A phenylalanine on a loop, with a histidine beside it, is the landmark of this site on an archease domain-containing protein from Chloroflexota. Nearby lie a few strand residues and a helix rich in aspartate and glutamate. The binder is a helical miniprotein of 90 residues. Every structure here is a model, and every effect on binding is a prediction drawn from those models, with nothing measured.

Target sequence: MNGYKEVEHTADIALQVWAEDFYTLLRKAAEGLYALMGVKLATASTLQRLFTLPQGSKETILVDFLTELLFLVEEDGLFLSGFCFDASQDAISVRSTGEKILTLSREIKAVTFHNLHVETTDQGFSTTITFDV

Starting binder sequence: QESRFERFIRLLMELLEYLIEISNDPRDARRLRRLRRILRNIERRDGDGPESIRYAWYLVQRYLRRLPKKNSKSLRSMLESIERVFIRVQ

Co-folded model of the target and the binder:
């Protein structure tokens, strides 16, 4: 069972994410993030992106992953999907498909560590991610 | 009295301000400003544990590896100061 859901919060926005394994959790977190931003895609060609994430705790990997996605939205107007993760002892290589963004309905300034815990559950992993808007 | 965590974050903020100031590439400057915002959130939202410290330092180091080499004495001095505090906060 995999998925995401926006969680109502006072001044900040939170996203609840759950998945059967950690890499699927990252994929669902990405999908949820773009949904919070209200991404509309241009009818344009796709391109590839390759980047790396340092090994670390699941929380730090998650924050680093989403921070990279936010940077790419802001700098390149780029939406990423189709993630392939290749882990080594020192790093996680991420390959993805990129598409140009036509519009956004909401700006997200940062992902935060506020109360961030990636919990192991009977069904895999679960977390709630708070964003600074 | 400033804790070691507070001193570590303050030194990182000073480094980021310096890097933003000397940045020639608008793309780098924007990434540095986003990193600064993350550090402010760590500082403002109650001190997270050692993972937040490691993450903050790791993000800065990752960015520094992507920069062209710079022979600034100020940069080297700031990095040495941060390294000394980081060892103590682990």
């Amino acid at each position: 069972m995999n998925g995401y859901k926006e969680v109502e919060h006072t001044a900040d926005i939170a996203l609840q994410v759950w998945a059967e394994d950690f890499y699927t959790l990252l994929r669902k977190a990405a999908e949820g993030l773009y949904a919070l931003m209200g991404v509309k895609l241009a009818t344009a060609s796709t391109l590839q992106r390759l980047f790396t994430l340092p090994q670390g705790s699941k929380e730090t990997i998650l924050v680093d992953f989403l921070t990279e996605l936010l940077f790419l939205v802001e700098e390149d107007g780029l939406f990423l999907s189709g993630f392939c993760f290749d882990a080594s002892q020192d790093a996680i290589s991420v390959r993805s498909t990129g598409e140009k963004i036509l519009t956004l309905s909401r700006e997200i300034k940062a992902v935060t560590f506020h109360n961030l815990h990636v919990e192991t559950t009977d069904q895999g992993f679960s977390t709630t991610i708070t964003f600074d808007v | 009295q400033e804790s070691r965590f507070e001193r570590f974050i303050r030194l990182l903020m000073e480094l980021l301000e310096y890097l933003i100031e000397i940045s020639n590439d608008p793309r780098d400057a924007r990434r540095l400003r986003r990193l600064r915002r993350i550090l402010r959130n760590i500082e403002r939202r109650d001190g997270d544990g050692p993972e937040s410290i490691r993450y903050a330092w790791y993000l800065v180091q990752r960015y520094l590896r992507r920069l062209p080499k710079k022979n600034s004495k100020s940069l080297r001095s700031m990095l040495e100061s941060i390294e000394r505090v980081f060892i103590r906060v682990q």

The landmark residues are the target's F113 and H114. All mutations are in the binder, and each mutant is made from and compared with the parent, the best design so far. The starting design is the first parent. It has no reliable placement on the target, so its residues cannot be assigned contacts.

N41G+D48V removes an amide side chain from the binder's helix 2 and replaces an aspartate in the following loop with valine. The mutant scores below the parent, and its position on the target is still uncertain. Glycine tends to loosen a helix, but the two mutations cannot be judged separately.

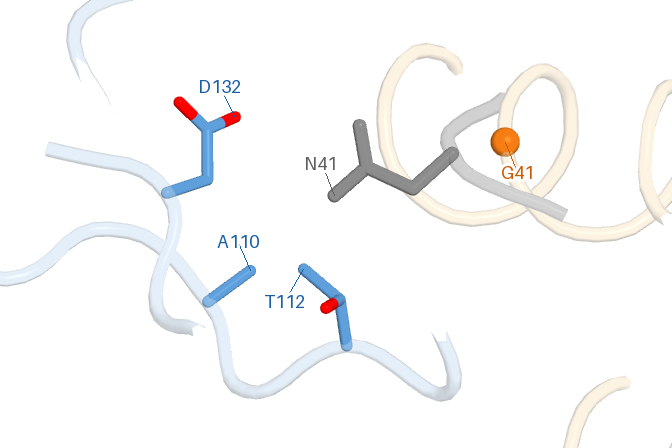
N41G near target A110, T112 and D132, with the old side chain in gray, the new one in orange and the target's residues in blue. Throughout, dashed lines are the polar contacts of just the one model drawn; the text counts only contacts that most of the models share.

R37L trades a long, positive side chain on helix 2 for a hydrophobic one. The result is a predicted loss, with no dependable pose. Giving up positive charge may be costly against an acidic surface, though no contacts are available to support that reading.

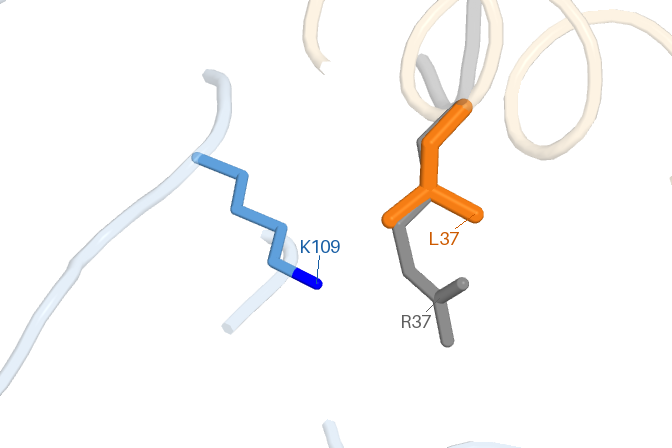
R37L near target K109, with the old binder laid onto the new pose.

R30M+R31F replaces neighboring arginines early in helix 2 with methionine and phenylalanine. The calculation disfavors the pair. The added hydrophobic surface does not settle the binder onto the target, and the share of each mutation in the loss is unknown.

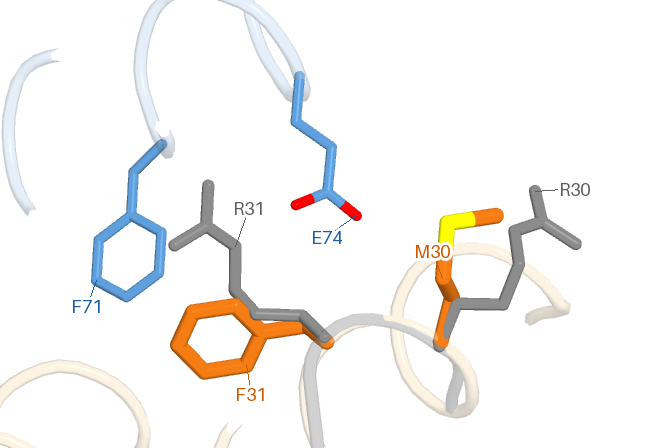
R30M+R31F near target F71 and E74, with the old binder laid onto the new pose.

L59P puts a proline in place of a leucine within helix 3. This mutant comes out behind in the prediction and has no well-defined binding mode. Proline lacks the backbone NH that a helix needs for hydrogen bonding, so a distorted helix is a plausible cause.

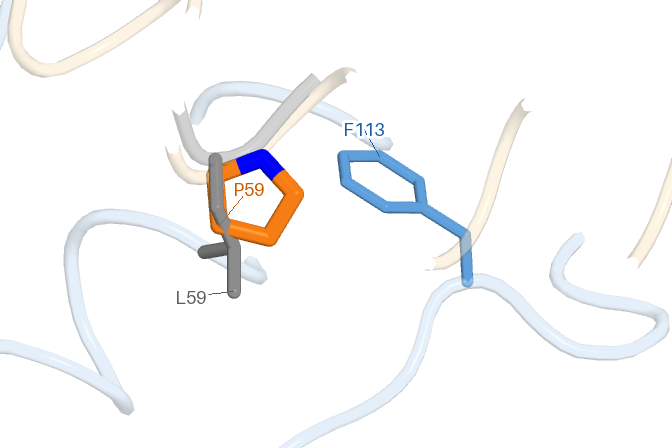
L59P near target F113, with the old binder laid onto the new pose.

E51N turns a glutamate near the start of helix 3 into a shorter, neutral amide. The change is computed to be unfavorable, and the placement remains unresolved. Evidently, removing a negative charge is not in itself enough to suit this acidic target.

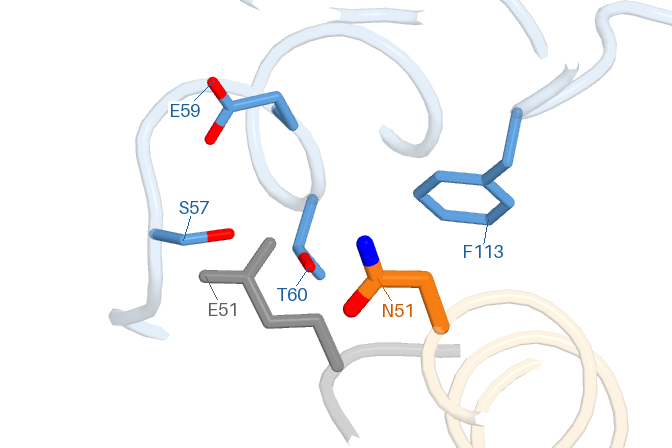
E51N near target S57, E59, T60 and F113.

R27V exchanges an arginine at the beginning of helix 2 for valine. It scores below the parent, again without a trustworthy pose. The lost charge could matter, as could the modest helix propensity of a β-branched residue.

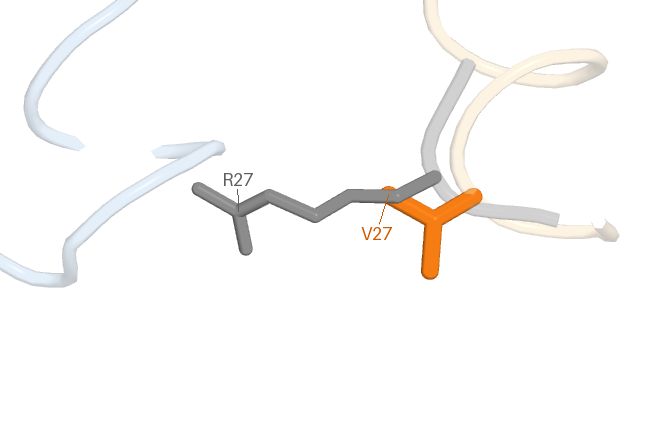
R27V, with the old binder laid onto the new pose and no target residue close enough to draw.

R62Q keeps a long, polar side chain on helix 3 while removing its charge. The prediction is a loss. The model still cannot place the binder with confidence, so contacts offer no explanation.

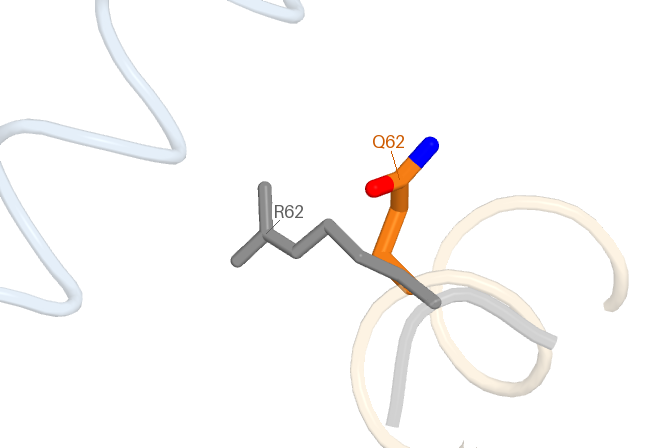
R62Q, with the old binder laid onto the new pose and no target residue close enough to draw.

R31N shortens and neutralizes an arginine of helix 2, this time leaving R30 in place. The mutant is disfavored by the calculation, and its docking stays ambiguous. Both mutants that alter position 31 give up its positive charge, which may be their shared weakness.

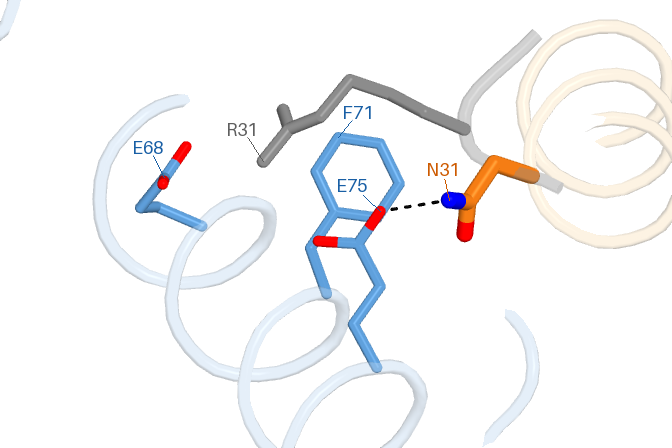
R31N near target E68, F71 and E75.

R34P replaces an arginine in the middle of helix 2 with proline. It falls behind the parent in the prediction, with no settled interface. A kink in the helix and the missing charge are both reasonable suspects.

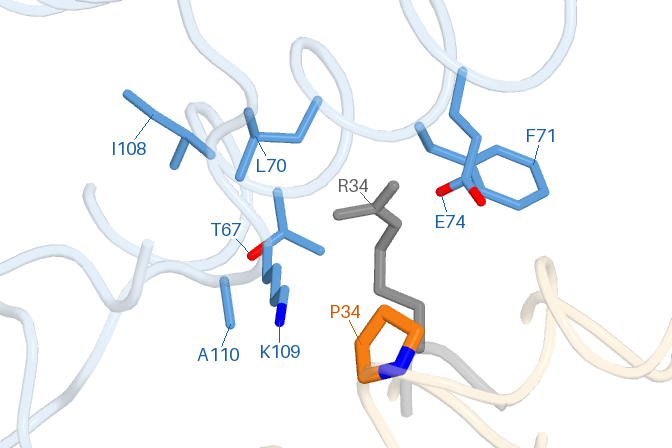
R34P near target T67, L70, F71, E74 and A110.

R45A cuts an arginine near the end of helix 2 back to a methyl group. The mutation is computed to be unfavorable, and the pose is still in doubt. Alanine suits a helix well, so the loss more likely reflects the missing charge or reach.

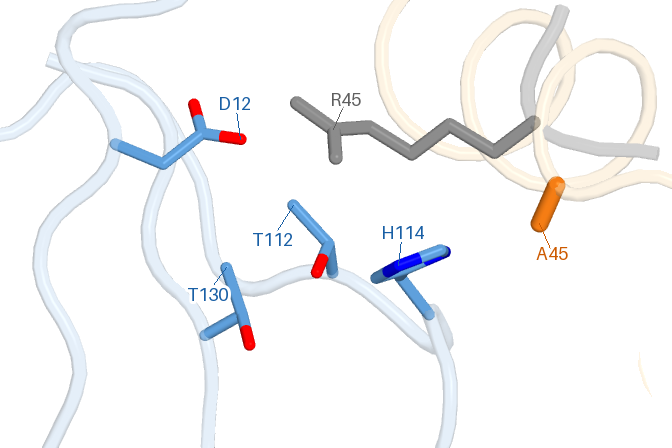
R45A near target D12, T112, H114 and T130.

L59K replaces the leucine on helix 3, which has no assignable contacts, with lysine. The outcome is a large predicted gain, and the binder now takes a confident pose. K59 forms a salt bridge with D64 on the target's acidic helix. Lysine fits a helical backbone, unlike the proline tried here, and supplies a charge that leucine lacks, so this pairing probably helps fix the binder in one orientation. L59K becomes the parent, and its contacts can be read for the mutations that follow.

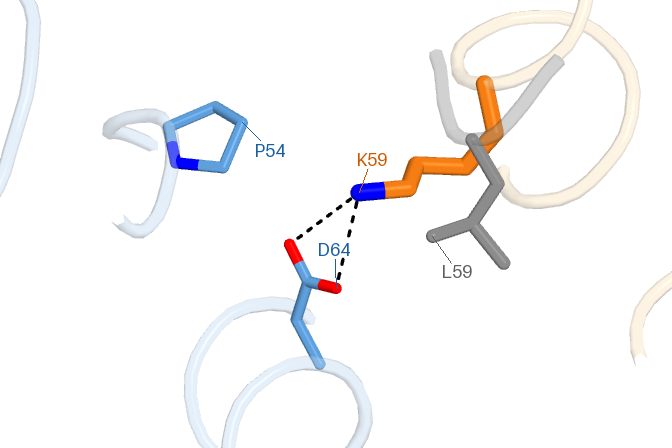
L59K near target P54 and D64.

Y58V alters the adjacent residue on helix 3, a tyrosine that rests against target P54. The mutant scores about level with the parent, which is retained. V58 makes no lasting contact with the target. The aromatic ring's contact with the proline therefore seems to contribute little.

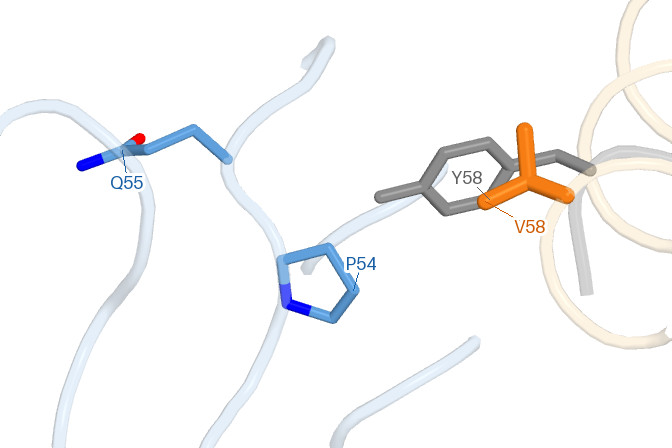
Y58V near target P54 and Q55.

R44D reverses the charge of a helix 2 arginine that forms salt bridges with the target's strand residues D12 and D132. The prediction is essentially unchanged, and the parent stays. D44 has no persistent partner on the target. The contacts do not explain why losing these bridges costs so little, although neighboring R45, which also reaches D12, may compensate.

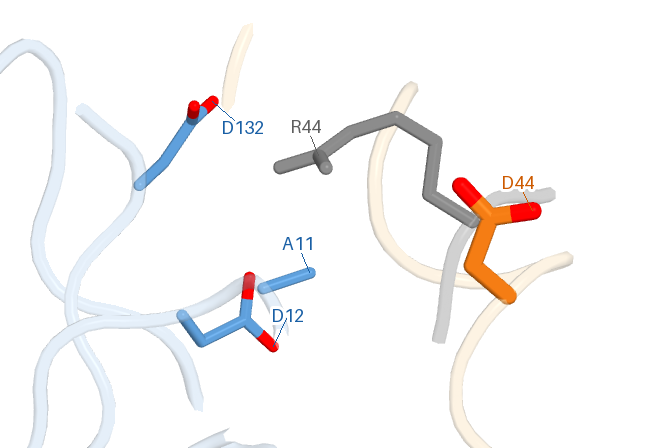
R44D near target A11, D12 and D132.

R37S+Y58E changes both helices. In the parent, R37 pairs with target D132 and lies against the similarly charged K109, while Y58 touches P54. The double mutant is a predicted loss. S37 only grazes A110 and D132, and E58 keeps no regular contact. Since Y58V is tolerated and R37L is also disfavored, the missing arginine is a reasonable suspect. However, glutamate adds a negative charge that valine does not, so neither mutation can be singled out.

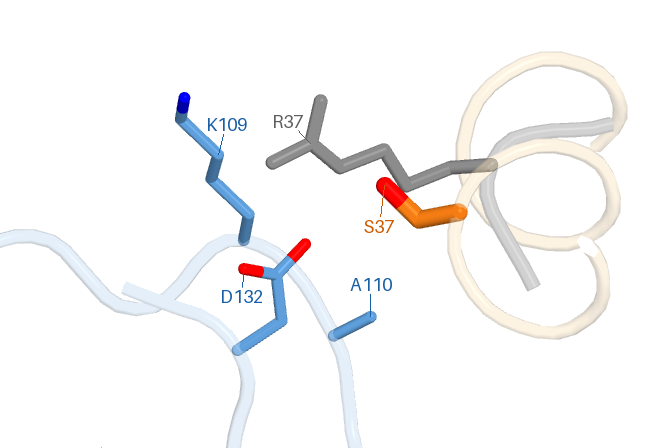
R37S, from the R37S+Y58E mutant, near target K109, A110 and D132.

D46N swaps a carboxylate for an amide of similar size at the end of helix 2, where D46 has a hydrogen bond to target H114 that involves the backbone. The mutant scores far below the parent, and the confident pose is lost. The carboxylate may be needed to hold the end of the helix against the target's loop, or to organize the binder's own turn. The one hydrogen bond does not fully account for so large an effect.

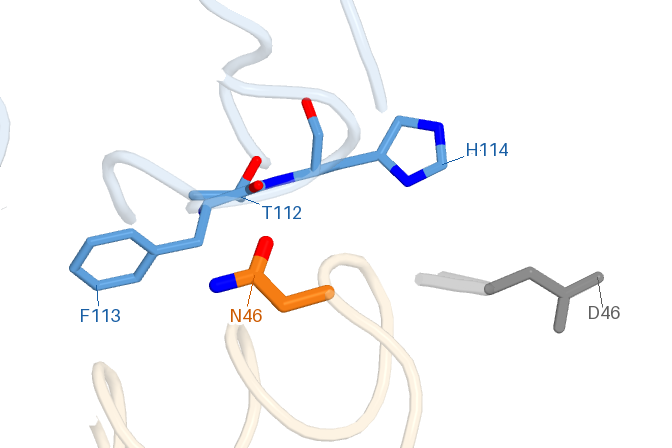
D46N near target T112, F113 and H114, with the mutant laid onto the parent's pose.

G49N+R62M combines a mutation in the loop between helices 2 and 3, where G49 has no stable target contact, with one on helix 3, where R62 leans on target P54. The pair is favored by the calculation. N49 just brushes F113, and M62 has no consistent contact in this model.

The larger changes are elsewhere. Binder N41 now packs against target T112, and binder I42 and D46 against F113. Meanwhile binder D48 leaves F113 and H114, and R30 leaves F71. The gain may come from the end of helix 2 seating more closely on the target's loop, but it belongs to the two mutations jointly. Both are carried forward with L59K in the new parent.

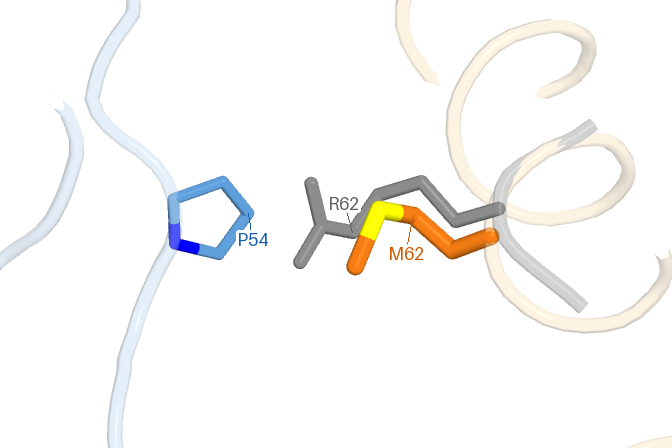
R62M, from the G49N+R62M mutant, near target P54.

N41R lengthens and charges a helix 2 asparagine that sits against target T112 and D132 and hydrogen-bonds to the latter. The calculation gives a large loss. R41 does make a salt bridge with D132, but the packing on T112 disappears, and binder I42 comes away from F113. The arginine is probably too bulky for this position, and its new charge pair does not make up for the poorer fit.

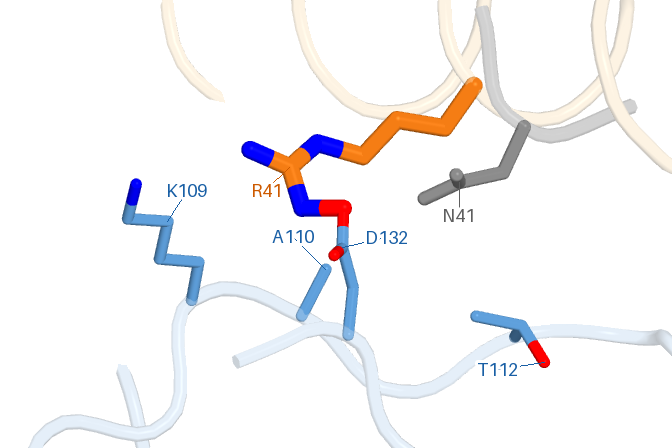
N41R near target K109, A110, T112 and D132.

N41H places an imidazole ring at the same position, again replacing the asparagine that contacts T112 and D132. It comes out behind in the prediction, though by less than N41R. H41 lies against target T112 and H114 and makes no hydrogen bond to D132. Binder R37 gains contact with A110 and D46 hydrogen-bonds to H114, but I42 again loses F113. Both larger residues thus seem to disturb the packing beside the target's loop. A compact polar side chain looks the best fit, and the earlier glycine mutant, with its second mutation and uncertain pose, adds little evidence either way.

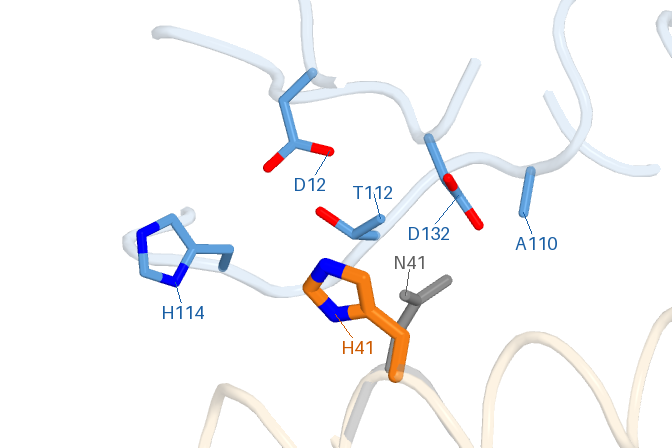
N41H near target D12, A110, T112, H114 and D132.

R45K keeps the positive charge near the end of helix 2, where R45 forms a salt bridge with target D12 and packs against H114. The mutation is computed to be favorable. K45 bridges to both D12 and D132 and packs against D132, and the binder shifts on the target. At the other end of the helix, binder R30 gains a salt bridge with D76, and R34 pairs with E68 and E75. In exchange, R27 gives up F71 and D76, and R31 gives up E68.

Lysine's smaller charged group may fit between the aspartates more easily, letting the whole helix find a better register along the acidic surface. The earlier loss with R45A is consistent with a need for charge here. R45K is kept.

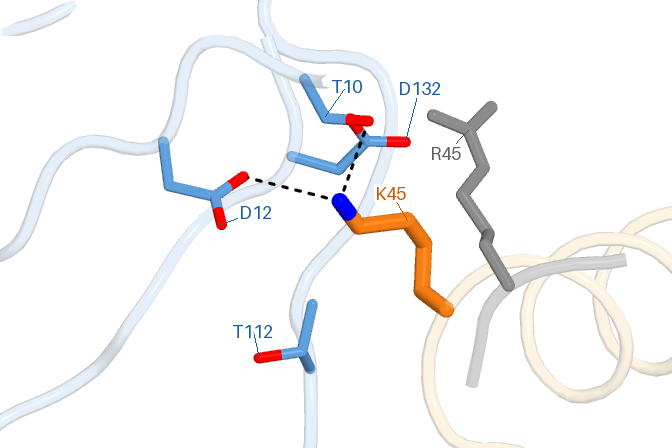
R45K near target T10, D12, T112 and D132, with the old binder laid onto the new pose.

The best design overall is this mutant, R45K+G49N+L59K+R62M relative to the start. It scores far above the starting design and has a confident predicted interface.

Final binder sequence: QESRFERFIRLLMELLEYLIEISNDPRDARRLRRLRRILRNIERKDGDNPESIRYAWYKVQMYLRRLPKKNSKSLRSMLESIERVFIRVQ

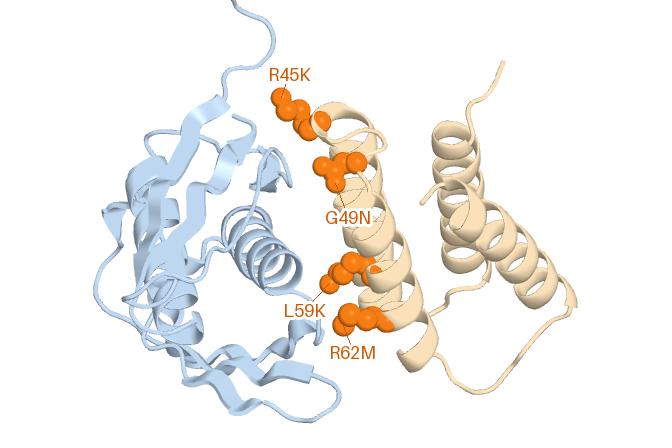
The final complex, with the target in pale blue, the binder in pale orange and the side chains that differ from the start as orange spheres.

For this target, the predictions favor a pair of helices that bring positive charges to the acidic patches and pack closely around F113. The clearest preference is for lysine at binder position 59, paired with target D64. Lysine is also preferred at 45, where it reaches D12 and D132. In the final model, binder R30 pairs with E75 and D76, R34 with E68 and E75, and R37 with E74. These arginines look worth keeping, although their partners change with the pose and none was mutated in the final design.

Packing fills the space between the charges. Binder R34, R37 and I38 cover target F71, with I38 also touching T67. Binder D46, E51, S52 and Y55 surround F113, and Y55 extends to T60 and V63 and hydrogen-bonds to D64. The roles of I38, S52 and Y55 rest on the model alone, since they were never varied. The calculation strongly favors aspartate over asparagine at 46, which ends up hydrogen-bonded to the backbone of F113. It also favors the compact asparagine at 41, which finally rests on A110. N49 and M62 are supported only as a pair, with M62 touching P54 in the final pose. Positions 44 and 58 appear more forgiving despite their contacts.

The predictions argue against bulky residues at 41, neutralizing D46, prolines within the helices and, more tentatively, stripping positive charge from the stretch of helix 2 that faces the target's acidic helix. They favor a new salt bridge when the surrounding packing can accommodate it.